# Substitutions in a nanobody against a DUF3304 domain-containing protein

The nanobody covered a largely nonpolar patch of strands, with adjoining loops and one side of a helix, on a DUF3304 domain-containing protein from Gammaproteobacteria. All structures and effects on binding were computed, not measured.

Target sequence: LIQERHGGASIVVHSVIDRPISYVYVNGNMGGNTFAFDGLNSGGSSAGPYRIEGDTVKIEWELDMTEEQEKSGFQFEKHTITLPMPKREKGQDNFYVLFLPDNQVMVRWVGWGIPGMKDVIDTYRTEK

Starting nanobody: QVQLVESGGGLVQAGGSLRLSCAASRYTSSFADLAWFRRAPGKEREFVAAIDESGDSTYYADSVKGRFTISRDHAKNTVSLQMNSLRPEDTAVYYCAILIVFSDPRSEKYYGYWGQGTRVTVSA

The predicted pose of the binder on its target:
């Protein structure tokens, strides 16, 4: 007999990049988009449930531009990165993806009711 | 954009001490998990010490336990590595990095934003 394994996951996306992100894919699953980070937030998106499994995770995204950035000569940029799969503990059903400067991506499994990456996002917020 | 800068390296006699510092080039808070790694001449880069964003959890390689202390100063957004009782085998370039894949903090494959490194030379 084969016992079904439960493992649906939401992809949760945020960014501290001052460019909009048009699309995000995580192992081929649509994860959403963000606004440009404005010094306080980028908005966010959540998509799922998906099966996100394996020893690695492939993140694909496209950097868009604001109207002002387009006037400054910015172009669409497509990026991909393959990272080791973070360790997933029982009850962690949110795969959190934070886009960082220099085409870096931070990934973490988190449980419900956990603030995700707020502590990291706070390090990029501008002082008042 | 984000850049980690190590400082505090130098030449020191065996048995001496050095204090390394790692700072972000921006004024952001020090909420990120950070680690020190080192690369000795002709060897692979190896884990030295790590500290979580709160400062409550610290990790050390067996070879440095009791001699090295990692700490963070949230107000200055810095992480320091106090290195005491230095030995010639501690000679290496020391790098700091930020945990980007939340998993085992001792494995270098989970880190990014590597600094350029600071050289430590311990003479016999």
């Amino acid at each position: 007999l084969i016992q079904e394994r439960h493992g649906g996951a939401s992809i949760v996306v945020h960014s501290v990049i001052d460019r909009p992100i048009s699309y995000v894919y995580v192992n081929g699953n649509m994860g959403g988009n963000t606004f440009a980070f404005d010094g306080l937030n980028s908005g966010g998106s959540s998509a799922g449930p998906y099966r996100i499994e394996g020893d690695t995770v492939k993140i694909e995204w496209e950097l868009d531009m604001t109207e002002e950035q387009e006037k400054s000569g910015f172009q669409f940029e497509k990026h991909t990165i393959t990272l080791p799969m973070p360790k997933r503990e029982k009850g962690q059903d949110n795969f959190y993806v934070l886009f960082l400067p220099d085409n870096q991506v931070m990934v973490r499994w988190v449980g419900w009711g956990i603030p995700g990456m707020k502590d990291v996002i706070d390090t990029y917020r501008t002082e008042k | 954009q984000v850049q980690l800068v190590e400082s505090g390296g130098g030449l020191v006699q065996a048995g001496g001490s050095l204090r390394l510092s790692c700072a972000a080039s921006r004024y952001t808070s020090s909420f990120a998990d950070l680690a020190w790694f080192r690369r000795a001449p002709g060897k692979e880069r190896e884990f030295v010490a790590a500290i979580d964003e709160s400062g409550d959890s610290t990790y050390y390689a067996d070879s440095v336990k009791g001699r090295f202390t990692i700490s963070r100063d949230h107000a200055k957004n810095t992480v320091s590595l106090q290195m005491n009782s230095l030995r010639p085998e501690d000679t290496a370039v020391y790098y700091c990095a930020i945990l980007i894949v939340f998993s085992d903090p001792r494995s270098e494959k989970y880190y990014g934003y590597w600094g350029q490194g600071t050289r430590v030379t311990v003479s016999a």

Residues were numbered sequentially along each chain, not by an antibody scheme. Each step was made on, and compared with, the best design so far, called the incumbent.

## 1. S29D/G112D

Binder Ser29, in CDR1, grazed target Asp122 and Thr123, while Gly112, in CDR3, had no steady contact. Following S29D/G112D, the complex was predicted to be far less stable, and the starting design stayed. No reliable pose emerged. Charge repulsion near target Asp122 or lost glycine flexibility may have contributed.

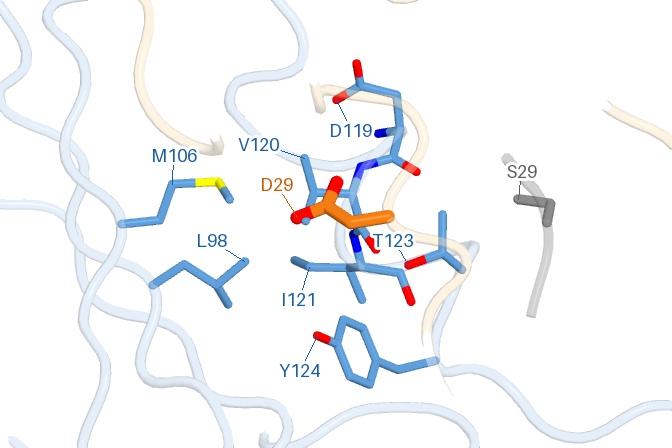
S29D overlaid on the earlier pose near target Asp119, Thr123 and Tyr124, with the old side chain gray, the new one orange and target residues blue. Only one of the repeated predictions is pictured each time, with dashes for its possible hydrogen bonds; only those that persist from model to model count as bonds in the text.

## 2. Y27N/V101M

Binder Tyr27, in CDR1, had no consistent partner, whereas Val101, in CDR3, nestled against target Leu83, Pro84, Pro86 and Val107. Y27N/V101M was expected to weaken binding greatly and was dropped. The variant could not be placed with confidence. Methionine may have been too long for the valine site, although the two effects were not separated.

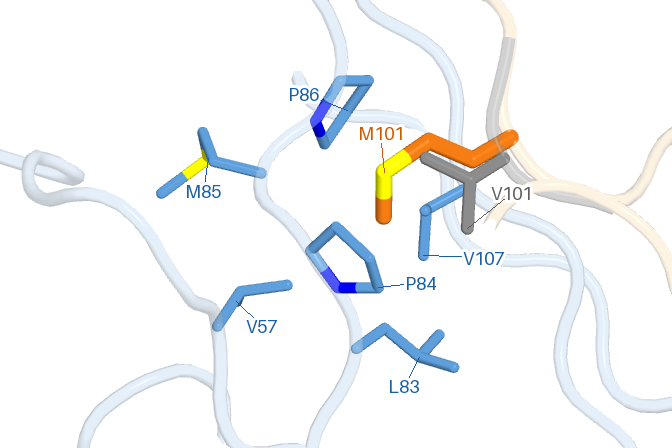
V101M on the earlier pose, among target Leu83, Pro84, Pro86 and Val107.

## 3. I100L

In CDR3, binder Ile100 lay against target Met106 and formed a backbone hydrogen bond with Val107. I100L tended to improve predicted binding and was carried forward. Leucine kept both interactions and also reached target Gln104. Binder Phe102 gained a backbone hydrogen bond with target Lys87, while binder Thr28 lost its bond to the target Thr123 backbone. Moving the side-chain branch outward may have let CDR3 settle better along the strand.

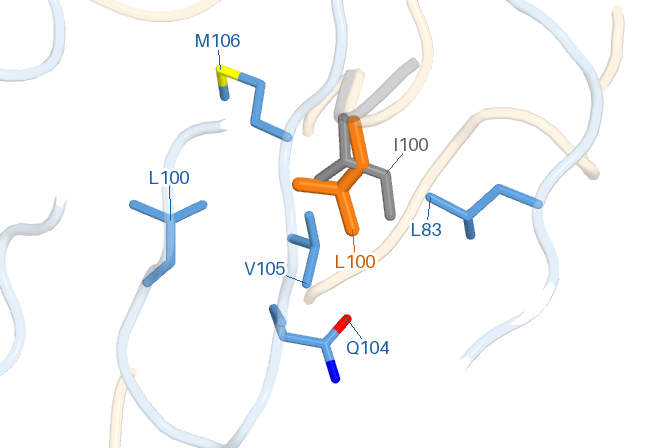
I100L beside target Gln104, Val105 and Met106.

## 4. L100M

Binder Leu100 touched target Gln104 and Met106 and paired with the Val107 backbone. L100M made for an essentially unchanged binder in the predictions, so leucine stayed. Methionine kept the Met106 contact and the backbone bond but not the Gln104 contact, suggesting that the last was dispensable.

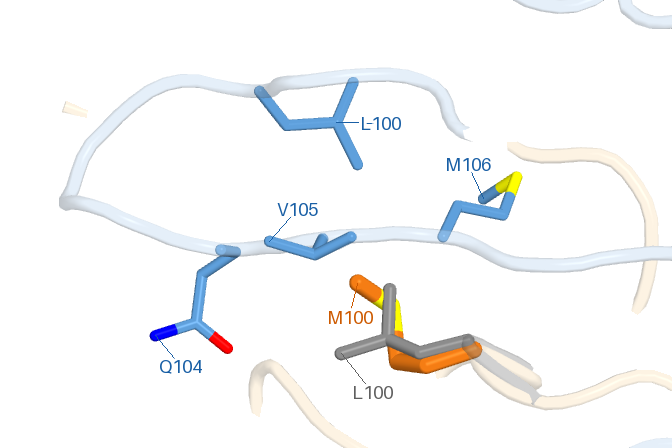
L100M beside target Leu100, Gln104 and Met106.

## 5. V101Y

Binder Val101 sat among target Leu83, Pro84, Pro86 and Val107. Following V101Y, the modelled complex was much less stable, and valine was retained. No dependable pose was found. This nonpolar cluster probably had room for a compact side chain but not for a phenol ring.

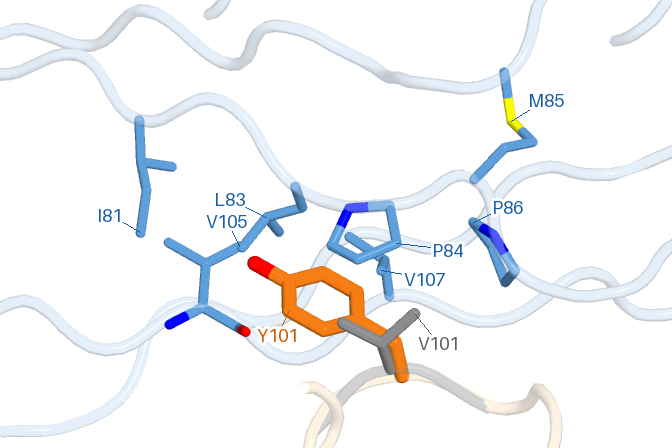
V101Y superimposed on the earlier pose, with target Leu83, Pro84, Pro86 and Val107.

## 6. Y27W

In the incumbent, binder Tyr27 only brushed target Thr123. Y27W was expected to leave binding about as it was and was not adopted. Tryptophan lay against Val120, Thr123 and Tyr124 of the target helix, but the added contact brought no evident benefit.

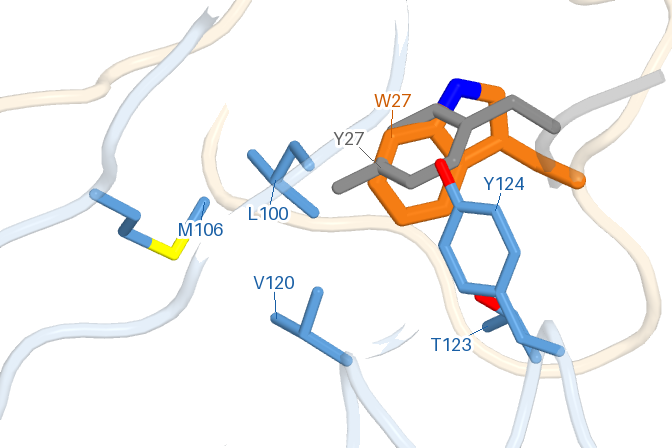
Y27W with target Val120, Thr123 and Tyr124.

## 7. Y27L

Y27L replaced the same binder tyrosine, at the edge of target Thr123, with an aliphatic residue. It tended to leave predicted binding alone, and the incumbent stood. Leucine rested against Thr123, so an aromatic ring appeared unnecessary in this background.

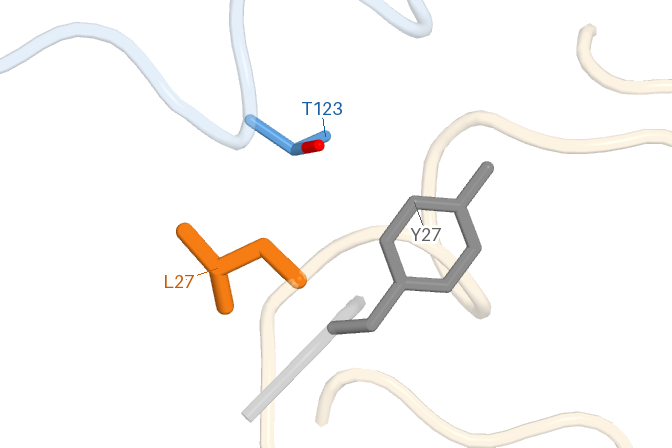
Y27L beside target Thr123, with the old binder laid onto the new pose.

## 8. F102E

Binder Phe102, in CDR3, leaned on target Met106 and Arg108 and made backbone hydrogen bonds with Lys87 and Val107. F102E made for a far worse predicted binder and was discarded. Its placement was uncertain. Although glutamate might have paired with Arg108, the site seemed to need a ring covering the methionine and the arginine's aliphatic stem.

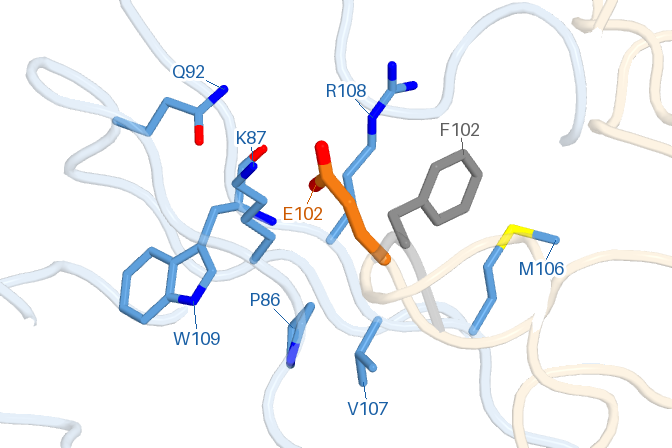
F102E on the earlier pose, near target Lys87, Met106, Val107 and Arg108.

## 9. Y27F

Y27F removed the hydroxyl from binder Tyr27, which scarcely reached target Thr123. Following this substitution, the complex was computed to be more stable, and the variant became the incumbent. Phe27 had no persistent target contact, so the contacts did not explain the gain.

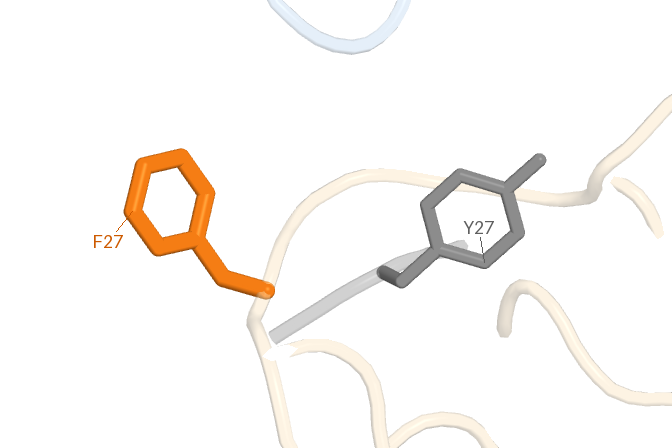
Y27F, with the old binder laid onto the new pose and no target residue close enough to draw.

## 10. V101E/F102Q

Binder Val101 occupied the cluster around target Leu83 and Pro86, and its neighbor Phe102 covered target Met106 and Arg108. V101E/F102Q was expected to weaken binding severely and was set aside. No trustworthy pose resulted. Both substitutions put polar groups where nonpolar ones had packed, which probably made burial costly.

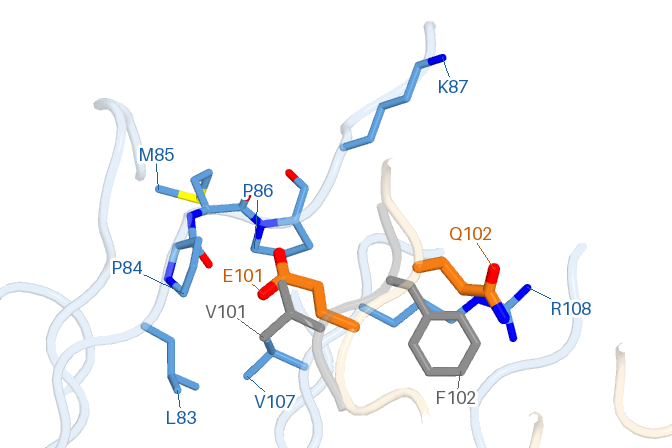
V101E/F102Q overlaid on the earlier pose, with target Leu83, Pro86, Val107 and Arg108.

## 11. S30L

Binder Ser30, in CDR1, made glancing contact with target Thr123. S30L tended to leave modelled binding unchanged, and serine was kept. Leucine found no steady partner, so its extra nonpolar surface apparently went unused.

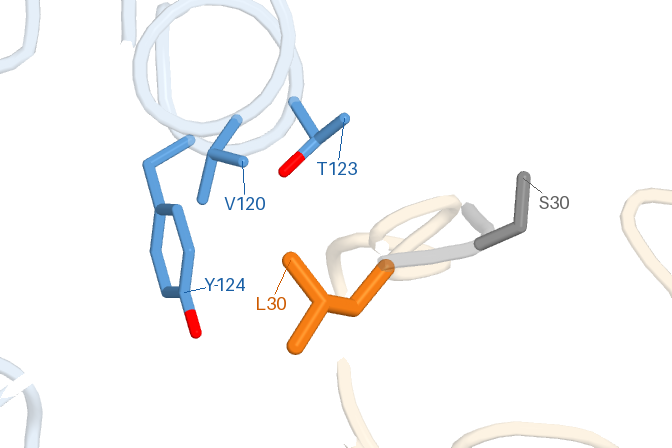
S30L near target Val120, Thr123 and Tyr124.

## 12. V101L/F102Y

V101L/F102Y modestly enlarged two binder residues: Val101, against target Leu83, Pro84, Pro86 and Val107, and Phe102, against target Met106 and Arg108. The pair was predicted to make a much worse binder, and the incumbent remained. The variant had no well-defined pose. At least one site seemed intolerant of even a conservative change, but which one was unresolved.

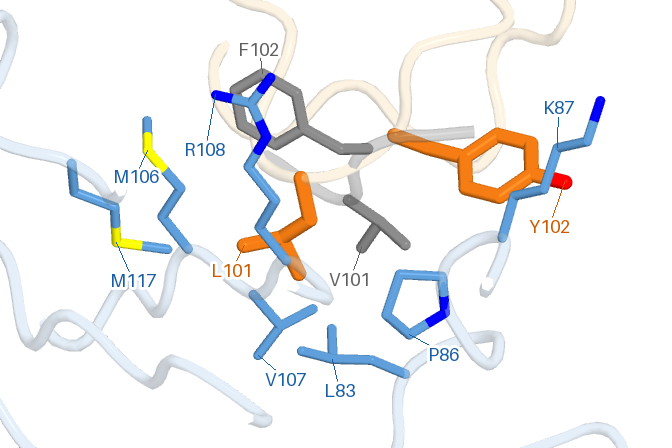
V101L/F102Y on the earlier pose, with target Leu83, Pro86, Met106 and Arg108.

## 13. S103Y

Binder Ser103, in CDR3, lightly touched target Pro86 and Lys87. Following S103Y, the predicted complex was far less stable, so serine stayed. No reliable structure was available to show why. The bulky ring may have crowded the target or distorted the binder loop.

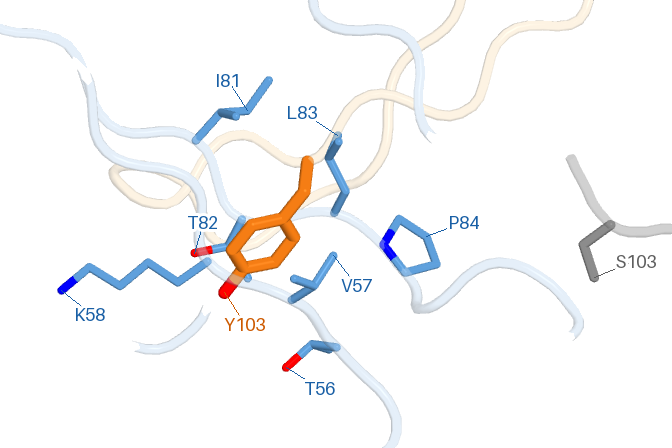
S103Y superimposed on the earlier pose, near target Val57, Leu83 and Pro84.

## 14. L100Y/V101R

Binder Leu100 contacted target Gln104 and Met106, and binder Val101 filled the adjacent nonpolar site. L100Y/V101R was expected to weaken binding sharply and was not kept. The nanobody could not be positioned reliably. A long, charged arginine in the valine site was a plausible cause, though tyrosine may also have contributed.

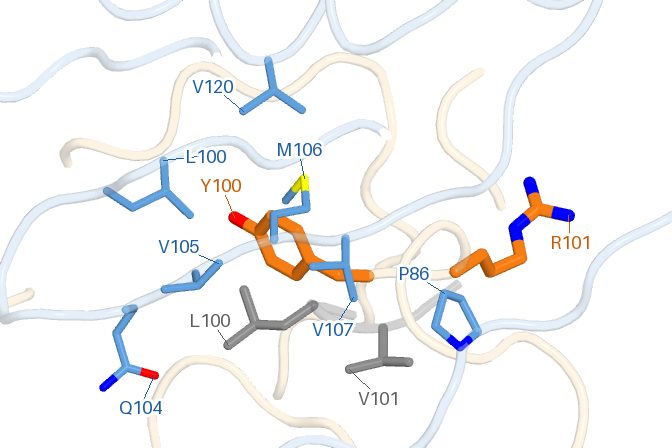
L100Y/V101R on the earlier pose, with target Pro86, Gln104, Met106 and Val107.

## 15. S29L/E53H

Binder Ser29 skimmed target Thr123, and Glu53, in CDR2, lay near the similarly charged target Asp119. S29L/E53H tended to improve computed binding, and both substitutions entered the incumbent. Neither new residue held a steady target contact. Relief of charge repulsion was a reasonable explanation, but an effect of Leu29 on CDR1 shape could not be excluded.

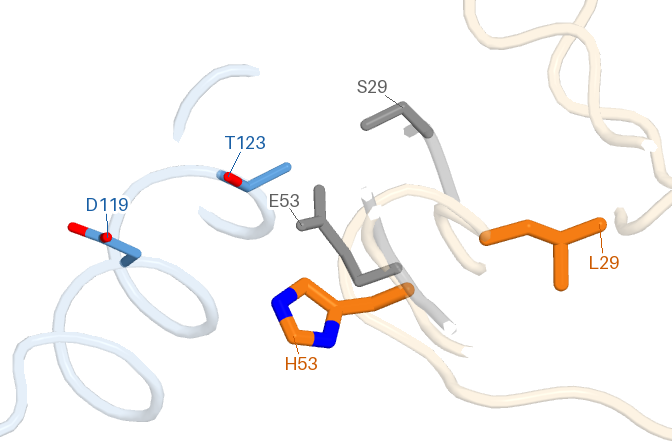
S29L/E53H with target Asp119 and Thr123.

## 16. F27Y/T28I

By this step, binder Phe27 grazed target Leu100 and Tyr124, and binder Thr28 rested on Tyr124. F27Y/T28I made for a better predicted binder and was carried forward.

The restored Tyr27 packed against target Val16, Val120, Thr123 and Tyr124. It hydrogen-bonded to the Val16 backbone, and its own backbone bonded to target Glu127. Ile28 had no lasting contact. Binder Ser30 gained packing with target Thr123, binder Phe31 exchanged target Tyr124 for Leu98, and binder Val2 lost a backbone hydrogen bond to target Asp102. Since phenylalanine had been preferred in step 9, the changed neighbors may have repositioned CDR1 so that the hydroxyl found a partner. Neither substitution was tested alone in this background.

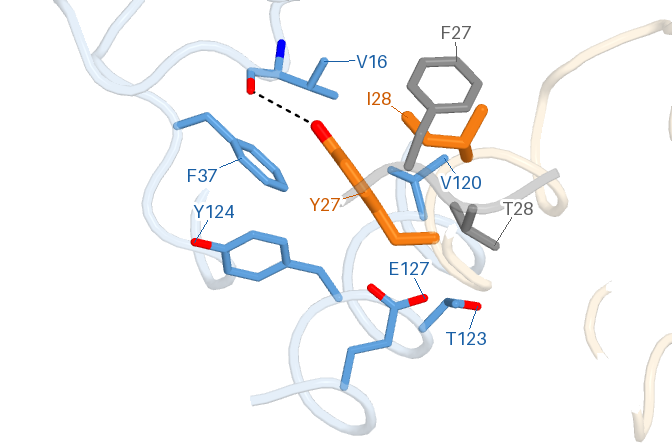
F27Y/T28I near target Val16, Val120, Thr123, Tyr124 and Glu127, with the old binder laid onto the new pose.

## 17. Y27M/I98F

Binder Tyr27 now bridged target Val16 and the helix, while Ile98, in CDR3, just reached target Met106. Following Y27M/I98F, the complex was modelled as far less stable, and the incumbent was retained. No clear pose emerged. Loss of the tyrosine's ring and hydroxyl, crowding by phenylalanine, or both could have been responsible.

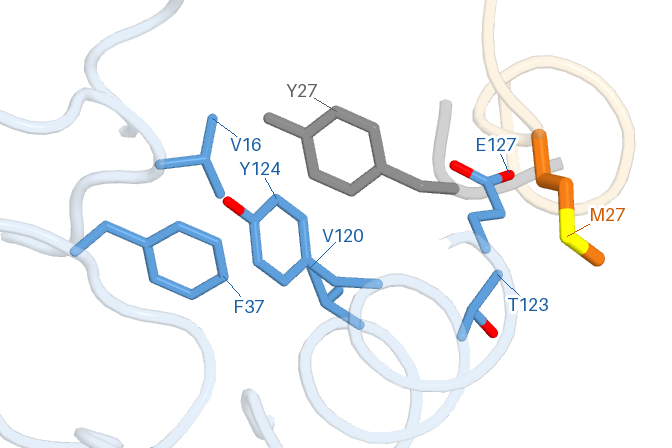
Y27M overlaid on the earlier pose, with target Val16, Phe37, Val120 and Tyr124.

## 18. Y113L

Binder Tyr113, in CDR3, lay against target Leu100 and Gln104 and hydrogen-bonded to the Pro101 backbone. Y113L was expected to weaken binding and was not adopted. Leucine kept only the Gln104 contact, presumably because it lacked both the reach of the ring and the hydroxyl.

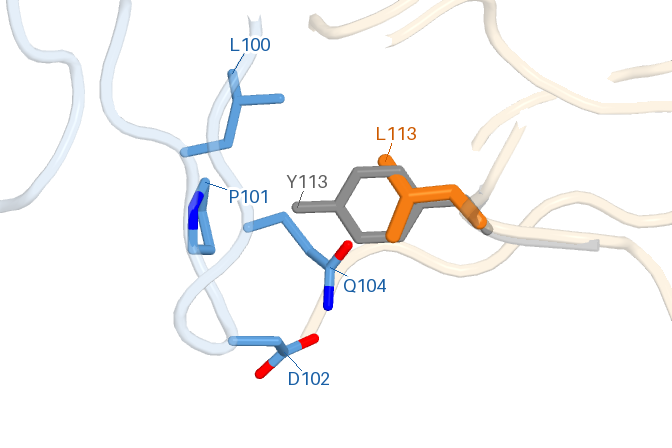
Y113L beside target Leu100, Pro101 and Gln104.

## The resulting design

The best design of the series came from step 16. It differed from the start by T28I/S29L/E53H/I100L and was predicted to bind far better, with a confidently modelled interface.

Final sequence: QVQLVESGGGLVQAGGSLRLSCAASRYILSFADLAWFRRAPGKEREFVAAIDHSGDSTYYADSVKGRFTISRDHAKNTVSLQMNSLRPEDTAVYYCAILLVFSDPRSEKYYGYWGQGTRVTVSA

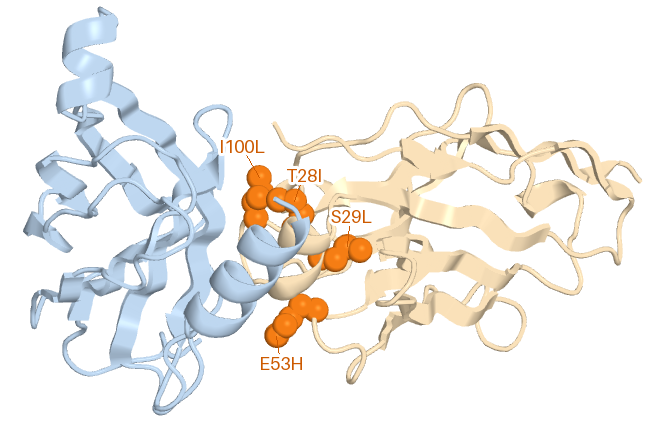
The whole final complex, with the target pale blue, the binder pale orange and side chains that differ from the start as orange spheres.

## What the predictions favored

The predictions favored a CDR3 that paired its backbone with target Val107 and Lys87 and presented closely fitted nonpolar side chains. At binder position 100, leucine was preferred to isoleucine, and methionine did about as well as leucine. Position 101 called for compact valine against target Leu83, Pro84, Pro86 and Val107, and position 102 for phenylalanine over target Met106 and Arg108. Around this core, binder Ser103 and Tyr110 met target Pro86 and Pro84, respectively, and binder Tyr113 supplied both packing and a hydrogen bond.

CDR1 formed a second contact area. Binder Phe31, which was never varied, covered target Leu98, Leu100, Met106 and Val120. The preference at binder position 27 depended on context: several hydrophobic residues were tolerated while it lay loosely at the edge, but in the final loop tyrosine linked target Val16 to the helix.

The predictions disfavored every variant with a larger or polar residue at binder position 101, every replacement of Phe102, a bulky ring at 103 and leucine at 113. On the weaker evidence of paired substitutions, they also argued against acidic binder residues near target Asp119 and Asp122.